A minibinder against propionate 3-nitronate monooxygenase, one change after another

A methionine, lying in an alanine-rich loop, stood out at a site otherwise built largely from small and aliphatic residues. The site belonged to propionate 3-nitronate monooxygenase from Alphaproteobacteria, and the sequence used may be only one domain of the enzyme. All structures and outcomes described here came from computation, and none was measured at the bench.

The target sequence was: MIDFGRCHLKPRLLDVLGADKPILSAPMAGAAGPDLVAAVCNSGGYGVIPLWGRPADQVISGINELRALTDGNFSVNLNLSFPYTEQLEACIENGVHGVSLFWGMEPAAIARAKAGGLVVLASVGCAEEARIAADAGADVIVAQG

The starting design, an 84-residue minibinder, was: NYPSGPEGIAVRDEDGNFEKLYVLNILAILKKDGKEMEEEFFIVSSDEYTDEEIDEALELFFEMLKDNGYELVEEIKYALAVFN

Backbone model:
Amino acid sequence: MIDFGRCHLKPRLLDVLGADKPILSAPMAGAAGPDLVAAVCNSGGYGVIPLWGRPADQVISGINELRALTDGNFSVNLNLSFPYTEQLEACIENGVHGVSLFWGMEPAAIARAKAGGLVVLASVGCAEEARIAADAGADVIVAQG
Amino acid sequence: NYPSGPEGIAVRDEDGNFEKLYVLNILAILKKDGKEMEEEFFIVSSDEYTDEEIDEALELFFEMLKDNGYELVEEIKYALAVFN
């Protein structure tokens, strides 16, 4: 593989995430706590903290707990199969770097997060969902399934 | 058990097009403060992984965990993925 143009392309994801290393925590298993996510951030990677299924005040508490452990960038992982509006607004109001949206395709959630200035990682299960997420403004498409 | 992380990642470039990336999915059984946990990570590259790059990524991952007080309890399992 020729490296010159691809060296330019390699930093694109890191620039979007505001990270130094292409290492991400993968919170889809639901077990990552603030300590582990902070360890990823402090090592120069990008943290993704699983706060899905929690009321907005617990999402805010989770964001604050993580910020006490790291100055790095992270996304909050939100499950679109649950009511998410209050949690998404809390993420926007607290200025997290991004949200990772999974288990659903809600173009309005993507658009709202983008309007709030967040980076959006959108999990998709098929090509149709990828196109929908892209059209809604997602920065990163994560293929699952 | 083996990693169940993403099968592919793509990032929006400056022209609005999505660029497909290579993913190394990592599953580790970790221990900290007497508590075991199963955790997944993924490492992303613009280039296809060589065996040497996989080894380097796993060494980085293991050193990061150790530096942060996490002990690797069982062998690291991994799987490669590419956006098709």

Two binder strands paired with the target through backbone hydrogen bonds. The first strand, from E7 to R12, ran along target D139 to A143, while the fourth, from E40 to V44 just past its end, followed target P22 to A26, just short of that methionine, M28. Binder M64, N68 and Y70 lay against the target helix bearing L36, A39, V40 and S43. Each candidate was made from the best design so far, called the baseline, and compared with it.

The first candidate changed F to N at position 18, E to W at position 39 and V to Y at position 44, and it was predicted to bind far more weakly. Binder F18 had covered target A134 and I141, which the small, polar asparagine only grazed. W39 reached target M28 but gave up the glutamate's hydrogen bond to the A32 backbone, and Y44 added contact with target L24. The binder moved, and the added aromatic surface apparently did not make up for what was lost.

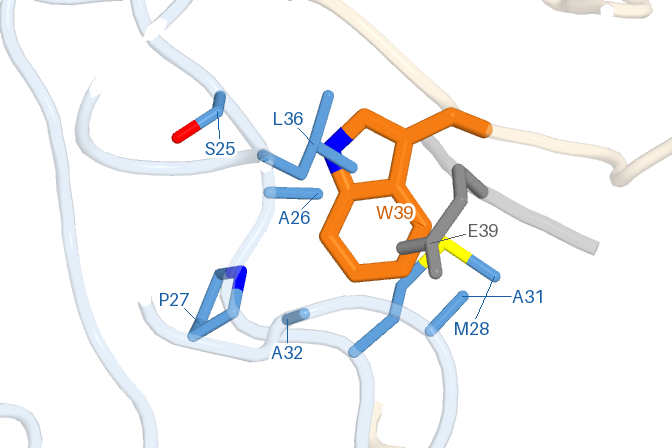
E to W at position 39 is shown near target A26, M28, A32 and L36, with the old side chain gray, the new one orange and target residues blue. Only one of the repeated predictions is pictured each time, with dashes for its possible hydrogen bonds; the discussion ignores those that don't recur across predictions.

Next came F to K at position 18, E to H at position 19 and L to A at position 30, and predicted affinity fell sharply. No reliable placement of the binder emerged, so there were no new contacts to read. Binder E19 and L30 had made little or no contact, which leaves the replacement of F18 by a charge as a plausible but unproven cause.

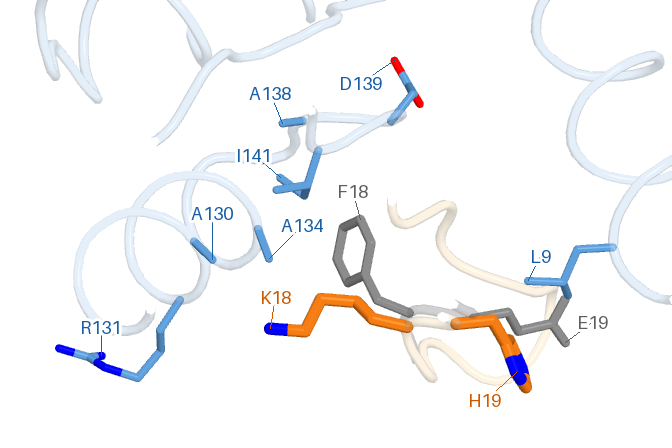
F to K at position 18 and E to H at position 19 are shown near target R131, A134 and I141.

Changing R to Y at position 12, E to Q at position 19 and L to F at position 60 was predicted to be very harmful. Binder R12 had donated hydrogen bonds to the backbone of target A134 and A138 and paired with D139. Tyrosine lost those bonds and merely leaned on A134. Binder Q19 found target K10, and F60 found target F4 and I23, but these gains probably could not replace the arginine's network.

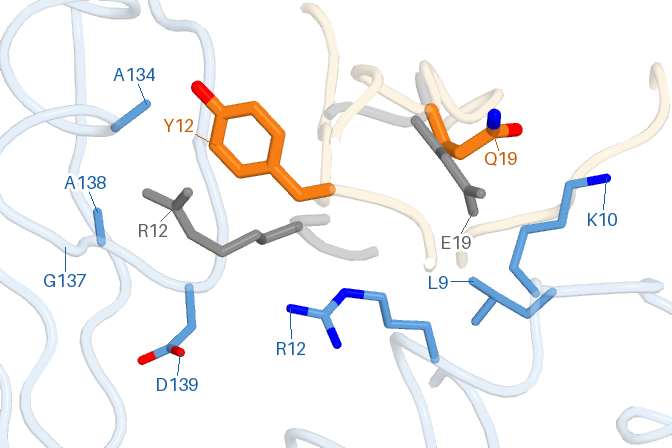
R to Y at position 12 and E to Q at position 19 are shown near target K10, A134, A138 and D139.

F to Y at position 42 was predicted to be harmless. Either ring rested on target L24 and A26, and the backbone bond to L24 survived, suggesting that the hydroxyl had room but nothing to add.

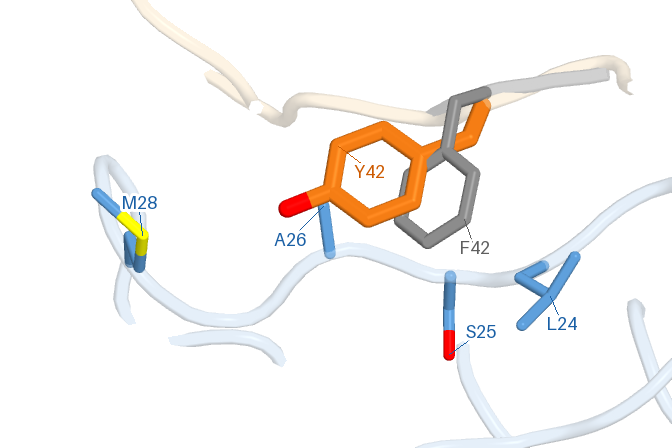
F to Y at position 42 is shown beside target L24, S25, A26 and M28.

With D to K at position 13, predicted affinity stayed about level. Both side chains only brushed target R12, perhaps too lightly for the reversal of charge to matter.

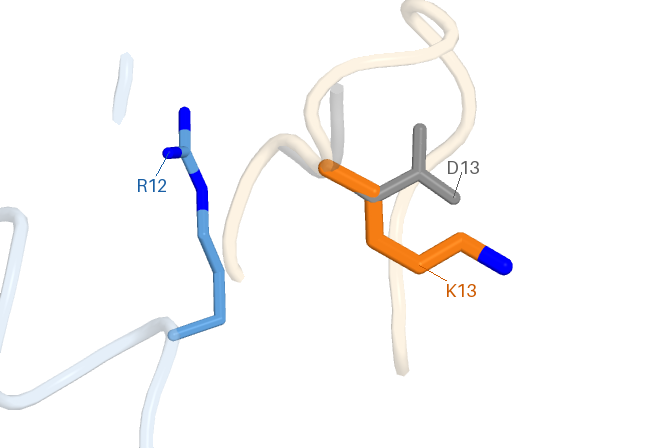
D to K at position 13 is shown beside target R12.

A candidate combining F to N at position 18, Y to F at position 22 and F to V at position 41 underperformed in silico. Binder N18 again left target A134 and I141 largely uncovered, and position 22 stayed off the interface. F41 had reached target S25, L36 and V40, whereas the shorter valine met I23 and L24 in a repositioned complex. Losing either hydrophobic ring could have been responsible.

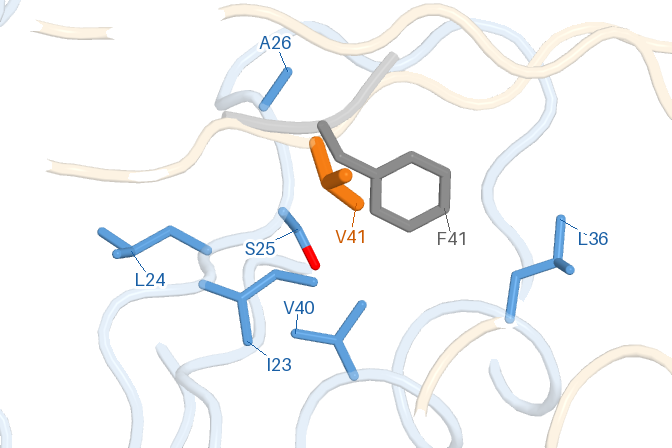
F to V at position 41 is shown among target I23, L24, S25, L36 and V40.

D to E at position 13, E to I at position 19 and V to E at position 44 together left predicted binding much as it was. Binder E13 formed a salt bridge with target R12, and I19 also leaned on that arginine. E44 kept the backbone bond to target P22 but traded L13 for P11, R12 and P22. The binder resettled and lost contacts elsewhere, so gains and losses may have cancelled.

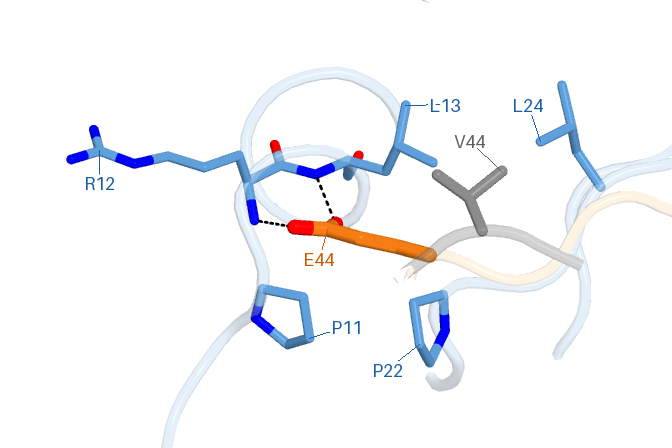
V to E at position 44 is shown near target P11, R12, L13 and P22.

The following candidate changed I to A at position 43, S to P at position 45 and L to M at position 60, and it was predicted to bind more tightly. Alanine withdrew most of the isoleucine's contact with target P22 and I23. Binder P45, like the serine, made no lasting contact, though proline can stiffen a loop, and M60 newly lay against target K21. The binder adjusted its position, bringing its I9 onto target V142 while its E39 left A32. Less bulk at 43 may have let it seat better, but no change could be credited alone. This became the baseline, with all three changes carried forward.

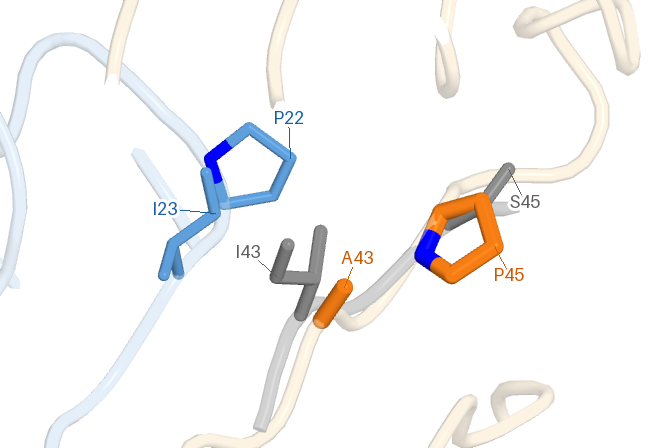
I to A at position 43 and S to P at position 45 are shown beside target P22 and I23.

F to M at position 83 made no real difference to predicted affinity. The phenylalanine had touched target A143 and the methionine held no contact, so this spot near the binder's end seemed dispensable.

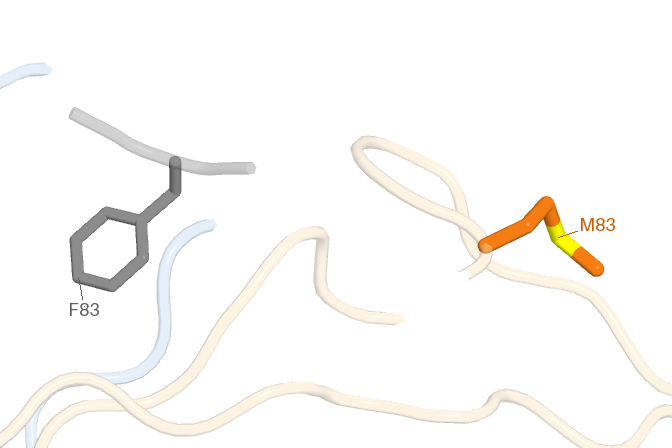
F to M at position 83 is shown with the old binder overlaid on the new pose and no target residue near enough to draw.

V to E at position 11 was predicted to be harmful. The valine had nestled against target R12, L13 and V16. Glutamate turned instead to a salt bridge with target K10, the binder moved, and its first strand lost contact with V142 and the backbone bond from E7 to A143. A small hydrophobic side chain probably held this strand in place better than an exposed ion pair could.

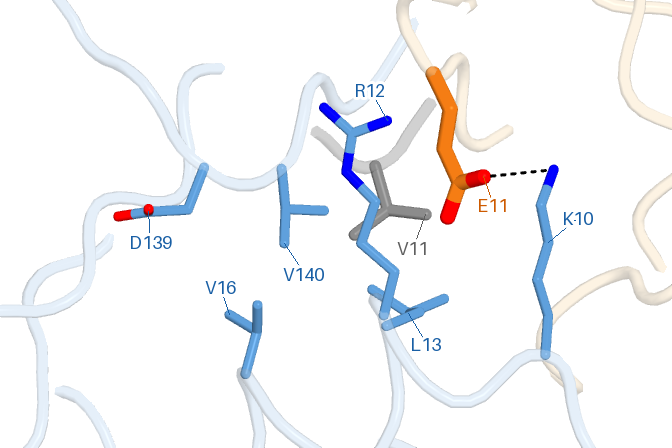
V to E at position 11 is shown near target K10, R12, L13 and V16.

Predicted affinity fell with I to M at position 9, A to I at position 43 and Y to K at position 70. Binder M9 left target V142 for L13. The restored I43 touched target P22, while binder M60 and F61 lost K21. Y70 had spread over target D35, L36 and A39 and bonded to the L36 backbone, whereas lysine only skimmed D35 despite their opposite charges. Any of these could have contributed.

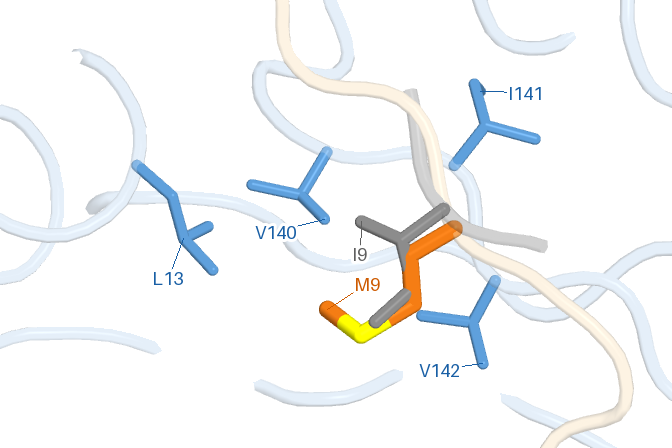
I to M at position 9 is shown near target L13, V140, I141 and V142.

P to N at position 6 proved neutral in silico. The proline's contact with target V142 gave way to faint ones with A143, Q144 and G145, and binder E7 lost its backbone bond to A143. This tip of the strand pairing appeared to tolerate some fraying.

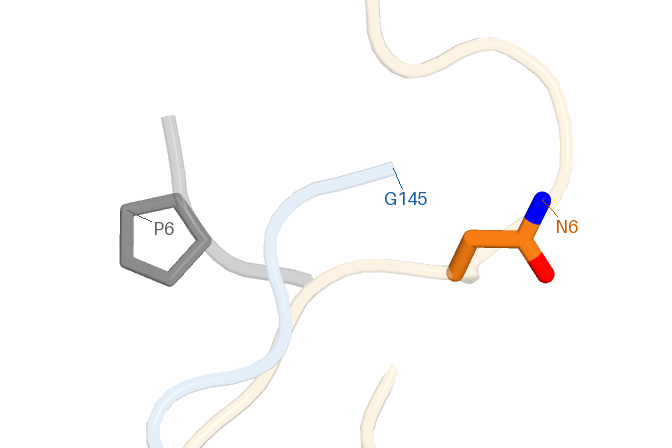
P to N at position 6 is shown near target G145, with the old binder overlaid on the new pose.

L to K at position 58, in the binder's helix, was predicted to be harmless. Leucine had touched target I23, and lysine made no persistent contact. The binder shifted, its E40 exchanging a bond to target A26 for one to A32, at no evident cost.

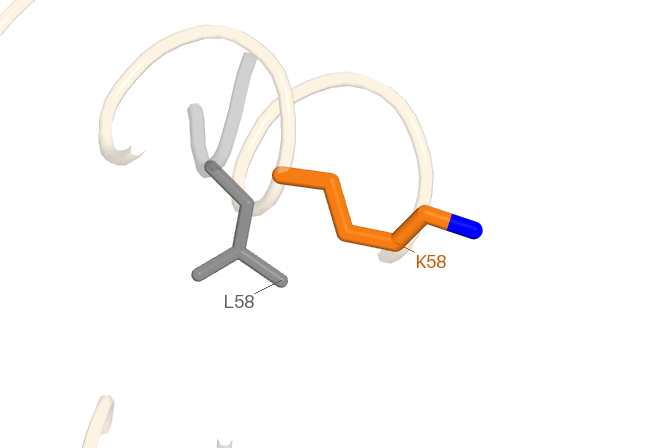
L to K at position 58 is shown with the old binder overlaid on the new pose and no target residue close enough to appear.

L to F at position 58 was predicted to bind far more weakly. The ring touched target I23 just as leucine had, and the only loss was between binder M60 and target K21, so the contacts did not explain so large a drop. Since flexible lysine was tolerated, rigid bulk may have been the difficulty.

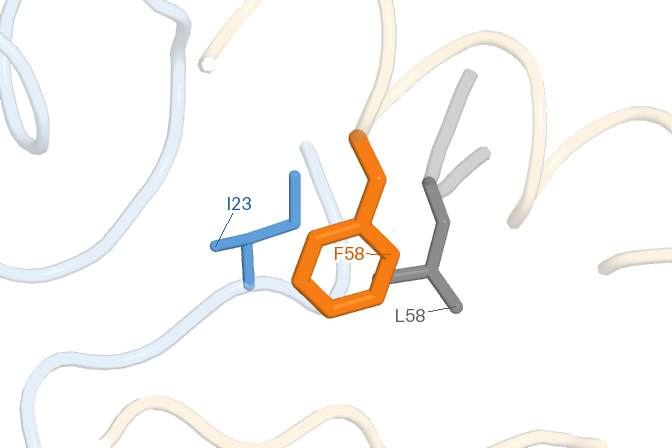
L to F at position 58 is shown beside target I23.

With E to N at position 39, predicted affinity rose. Both residues lay against target L36, and binder E40 lost some contact with A26, so the contacts offered no clear reason. One possibility is that a short, neutral side chain suited this mostly nonpolar patch better than a carboxylate that no longer had a hydrogen bond. The change was carried forward in the new baseline.

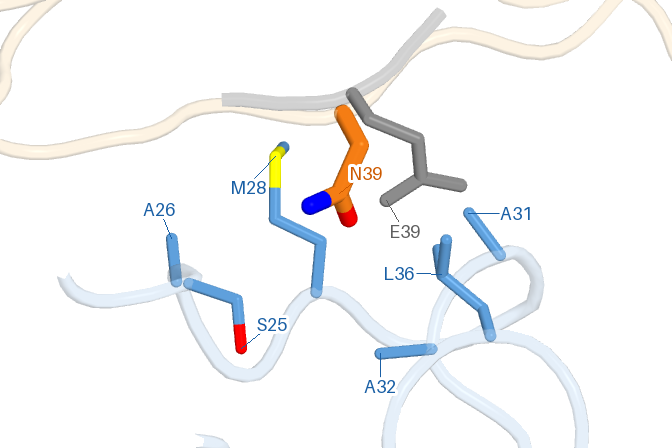
E to N at position 39 is shown near target A26, M28, A32 and L36.

I to H at position 29, M to L at position 37 and E to Q at position 40 neither outperformed nor underperformed the baseline in silico. Positions 29 and 37 stayed clear of the target. Binder Q40 moved onto target L36, F41 took over its backbone bond to A26, and F42 lost its bond to L24. The strand seemed to have slipped into another, comparable register.

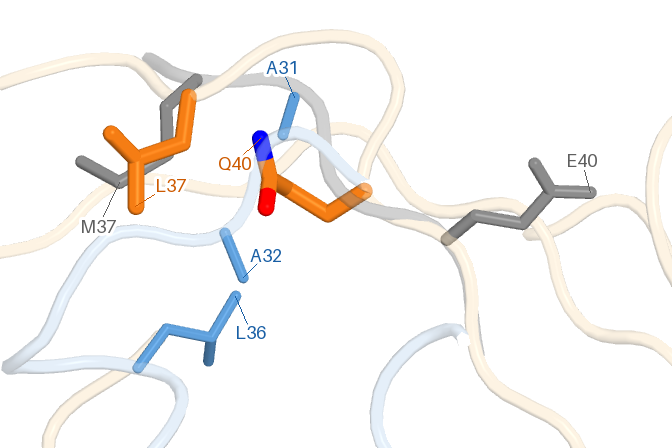
E to Q at position 40 and M to L at position 37 are shown near target A31, A32 and L36, with the old binder overlaid on the new pose.

D to E at position 13, this time alone, was predicted to be harmful. The longer side chain reached target R12, which aspartate no longer touched, but made no salt bridge, and binder F61 lost target G45. The contacts hardly accounted for the decline, especially as the same change had been tolerated in an earlier combination.

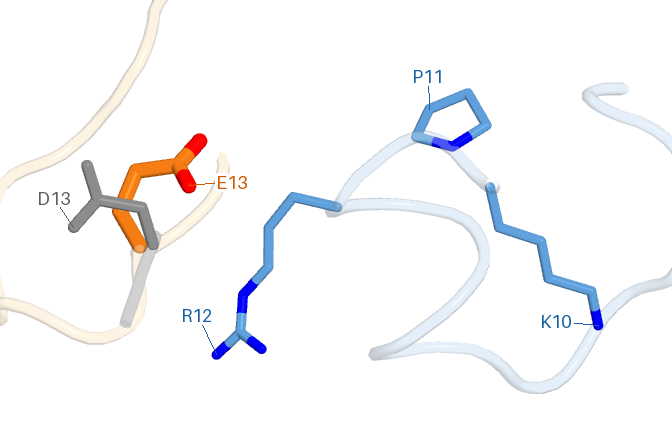
D to E at position 13 is shown near target K10, P11 and R12.

A candidate with A to F at position 10, R to W at position 12 and N to Y at position 39 was predicted to bind more weakly. Binder F10 kept its backbone bond to target I141 and added contact with I141 and A143. Y39 spread across the loop containing target M28 and bonded to the A26 backbone. W12, however, retained only a contact with target A134. As with tyrosine there, losing the arginine's hydrogen bonds may have outweighed the new aromatic surface.

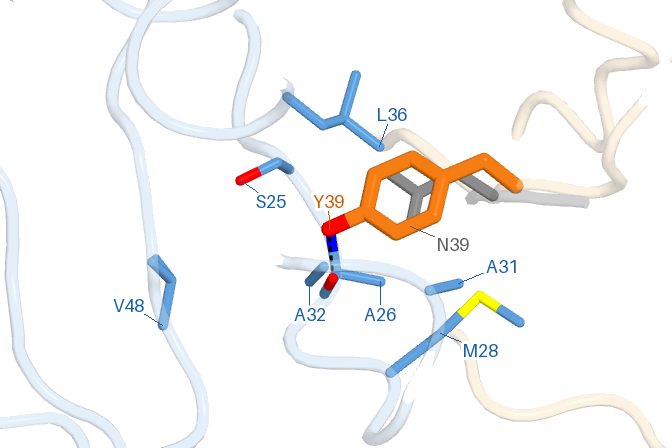
N to Y at position 39 is shown among target S25, A26, M28, A31, A32 and L36.

F to E at position 61 was predicted to be severely harmful. The binder's ring had bridged target K21, I23, V40, S43 and G45, where a strand and a helix meet. Glutamate hydrogen-bonded to S43 and touched A39 and V40, but abandoned K21, I23 and G45. Putting a charge into this largely hydrophobic hollow, while leaving it partly empty, was the likely cost.

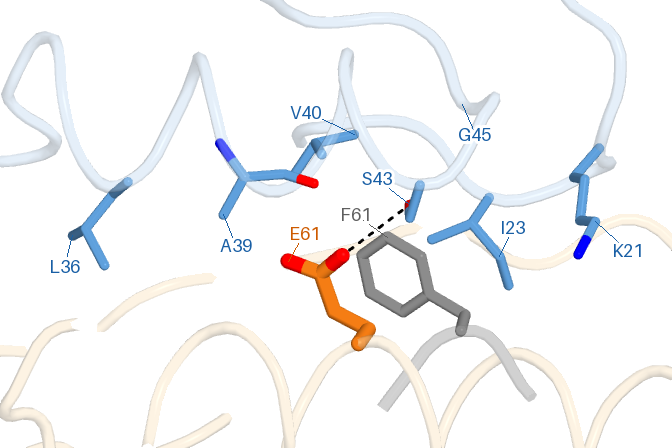
F to E at position 61 is shown among target K21, I23, V40, S43 and G45.

The best design overall carried I to A at position 43, S to P at position 45, L to M at position 60 and E to N at position 39. It was predicted to bind far more tightly than the start, with a confidently modelled interface.

Its sequence was: NYPSGPEGIAVRDEDGNFEKLYVLNILAILKKDGKEMENEFFAVPSDEYTDEEIDEALEMFFEMLKDNGYELVEEIKYALAVFN

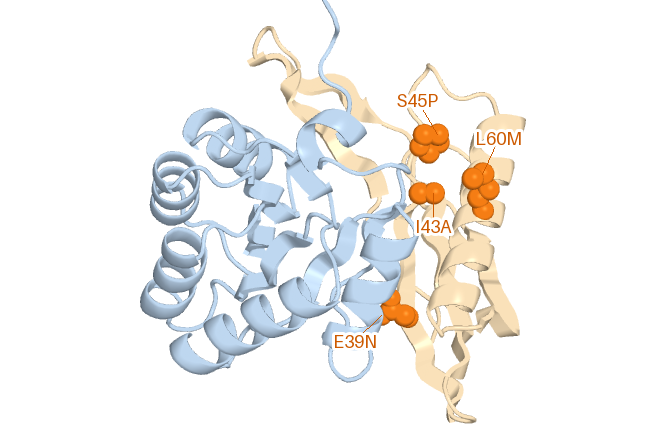
The whole final complex is shown with the target pale blue, the binder pale orange and the side chains that differ from the start as orange spheres.

The predictions favored a binder that paired its backbone with both target strands, around I141 and L24, and secured them with well-fitted side chains. Single changes gave the clearest support to an aromatic ring at binder position 61, between target I23 and V40, a small hydrophobic residue at 11, against target L13 and V16, and a short, neutral amide at 39, beside target L36. Combined changes pointed less certainly to arginine at binder position 12 for the backbone of target A134 and A138, phenylalanine at 18 over target A134 and I141, and tyrosine at 70 along the target helix. Alanine at 43, proline at 45 and methionine at 60 were favored as a set.

Binder positions 6 and 83 tolerated the changes tried, and 42 accepted phenylalanine or tyrosine. The predictions argued against glutamate at binder positions 11 and 61, against a ring at 58 and, less firmly, against glutamate at 13 or a ring at 12. New salt bridges and extra aromatic contact around target M28 never came with a predicted gain, so preserving the strand pairing and its hydrophobic anchors looked the better course.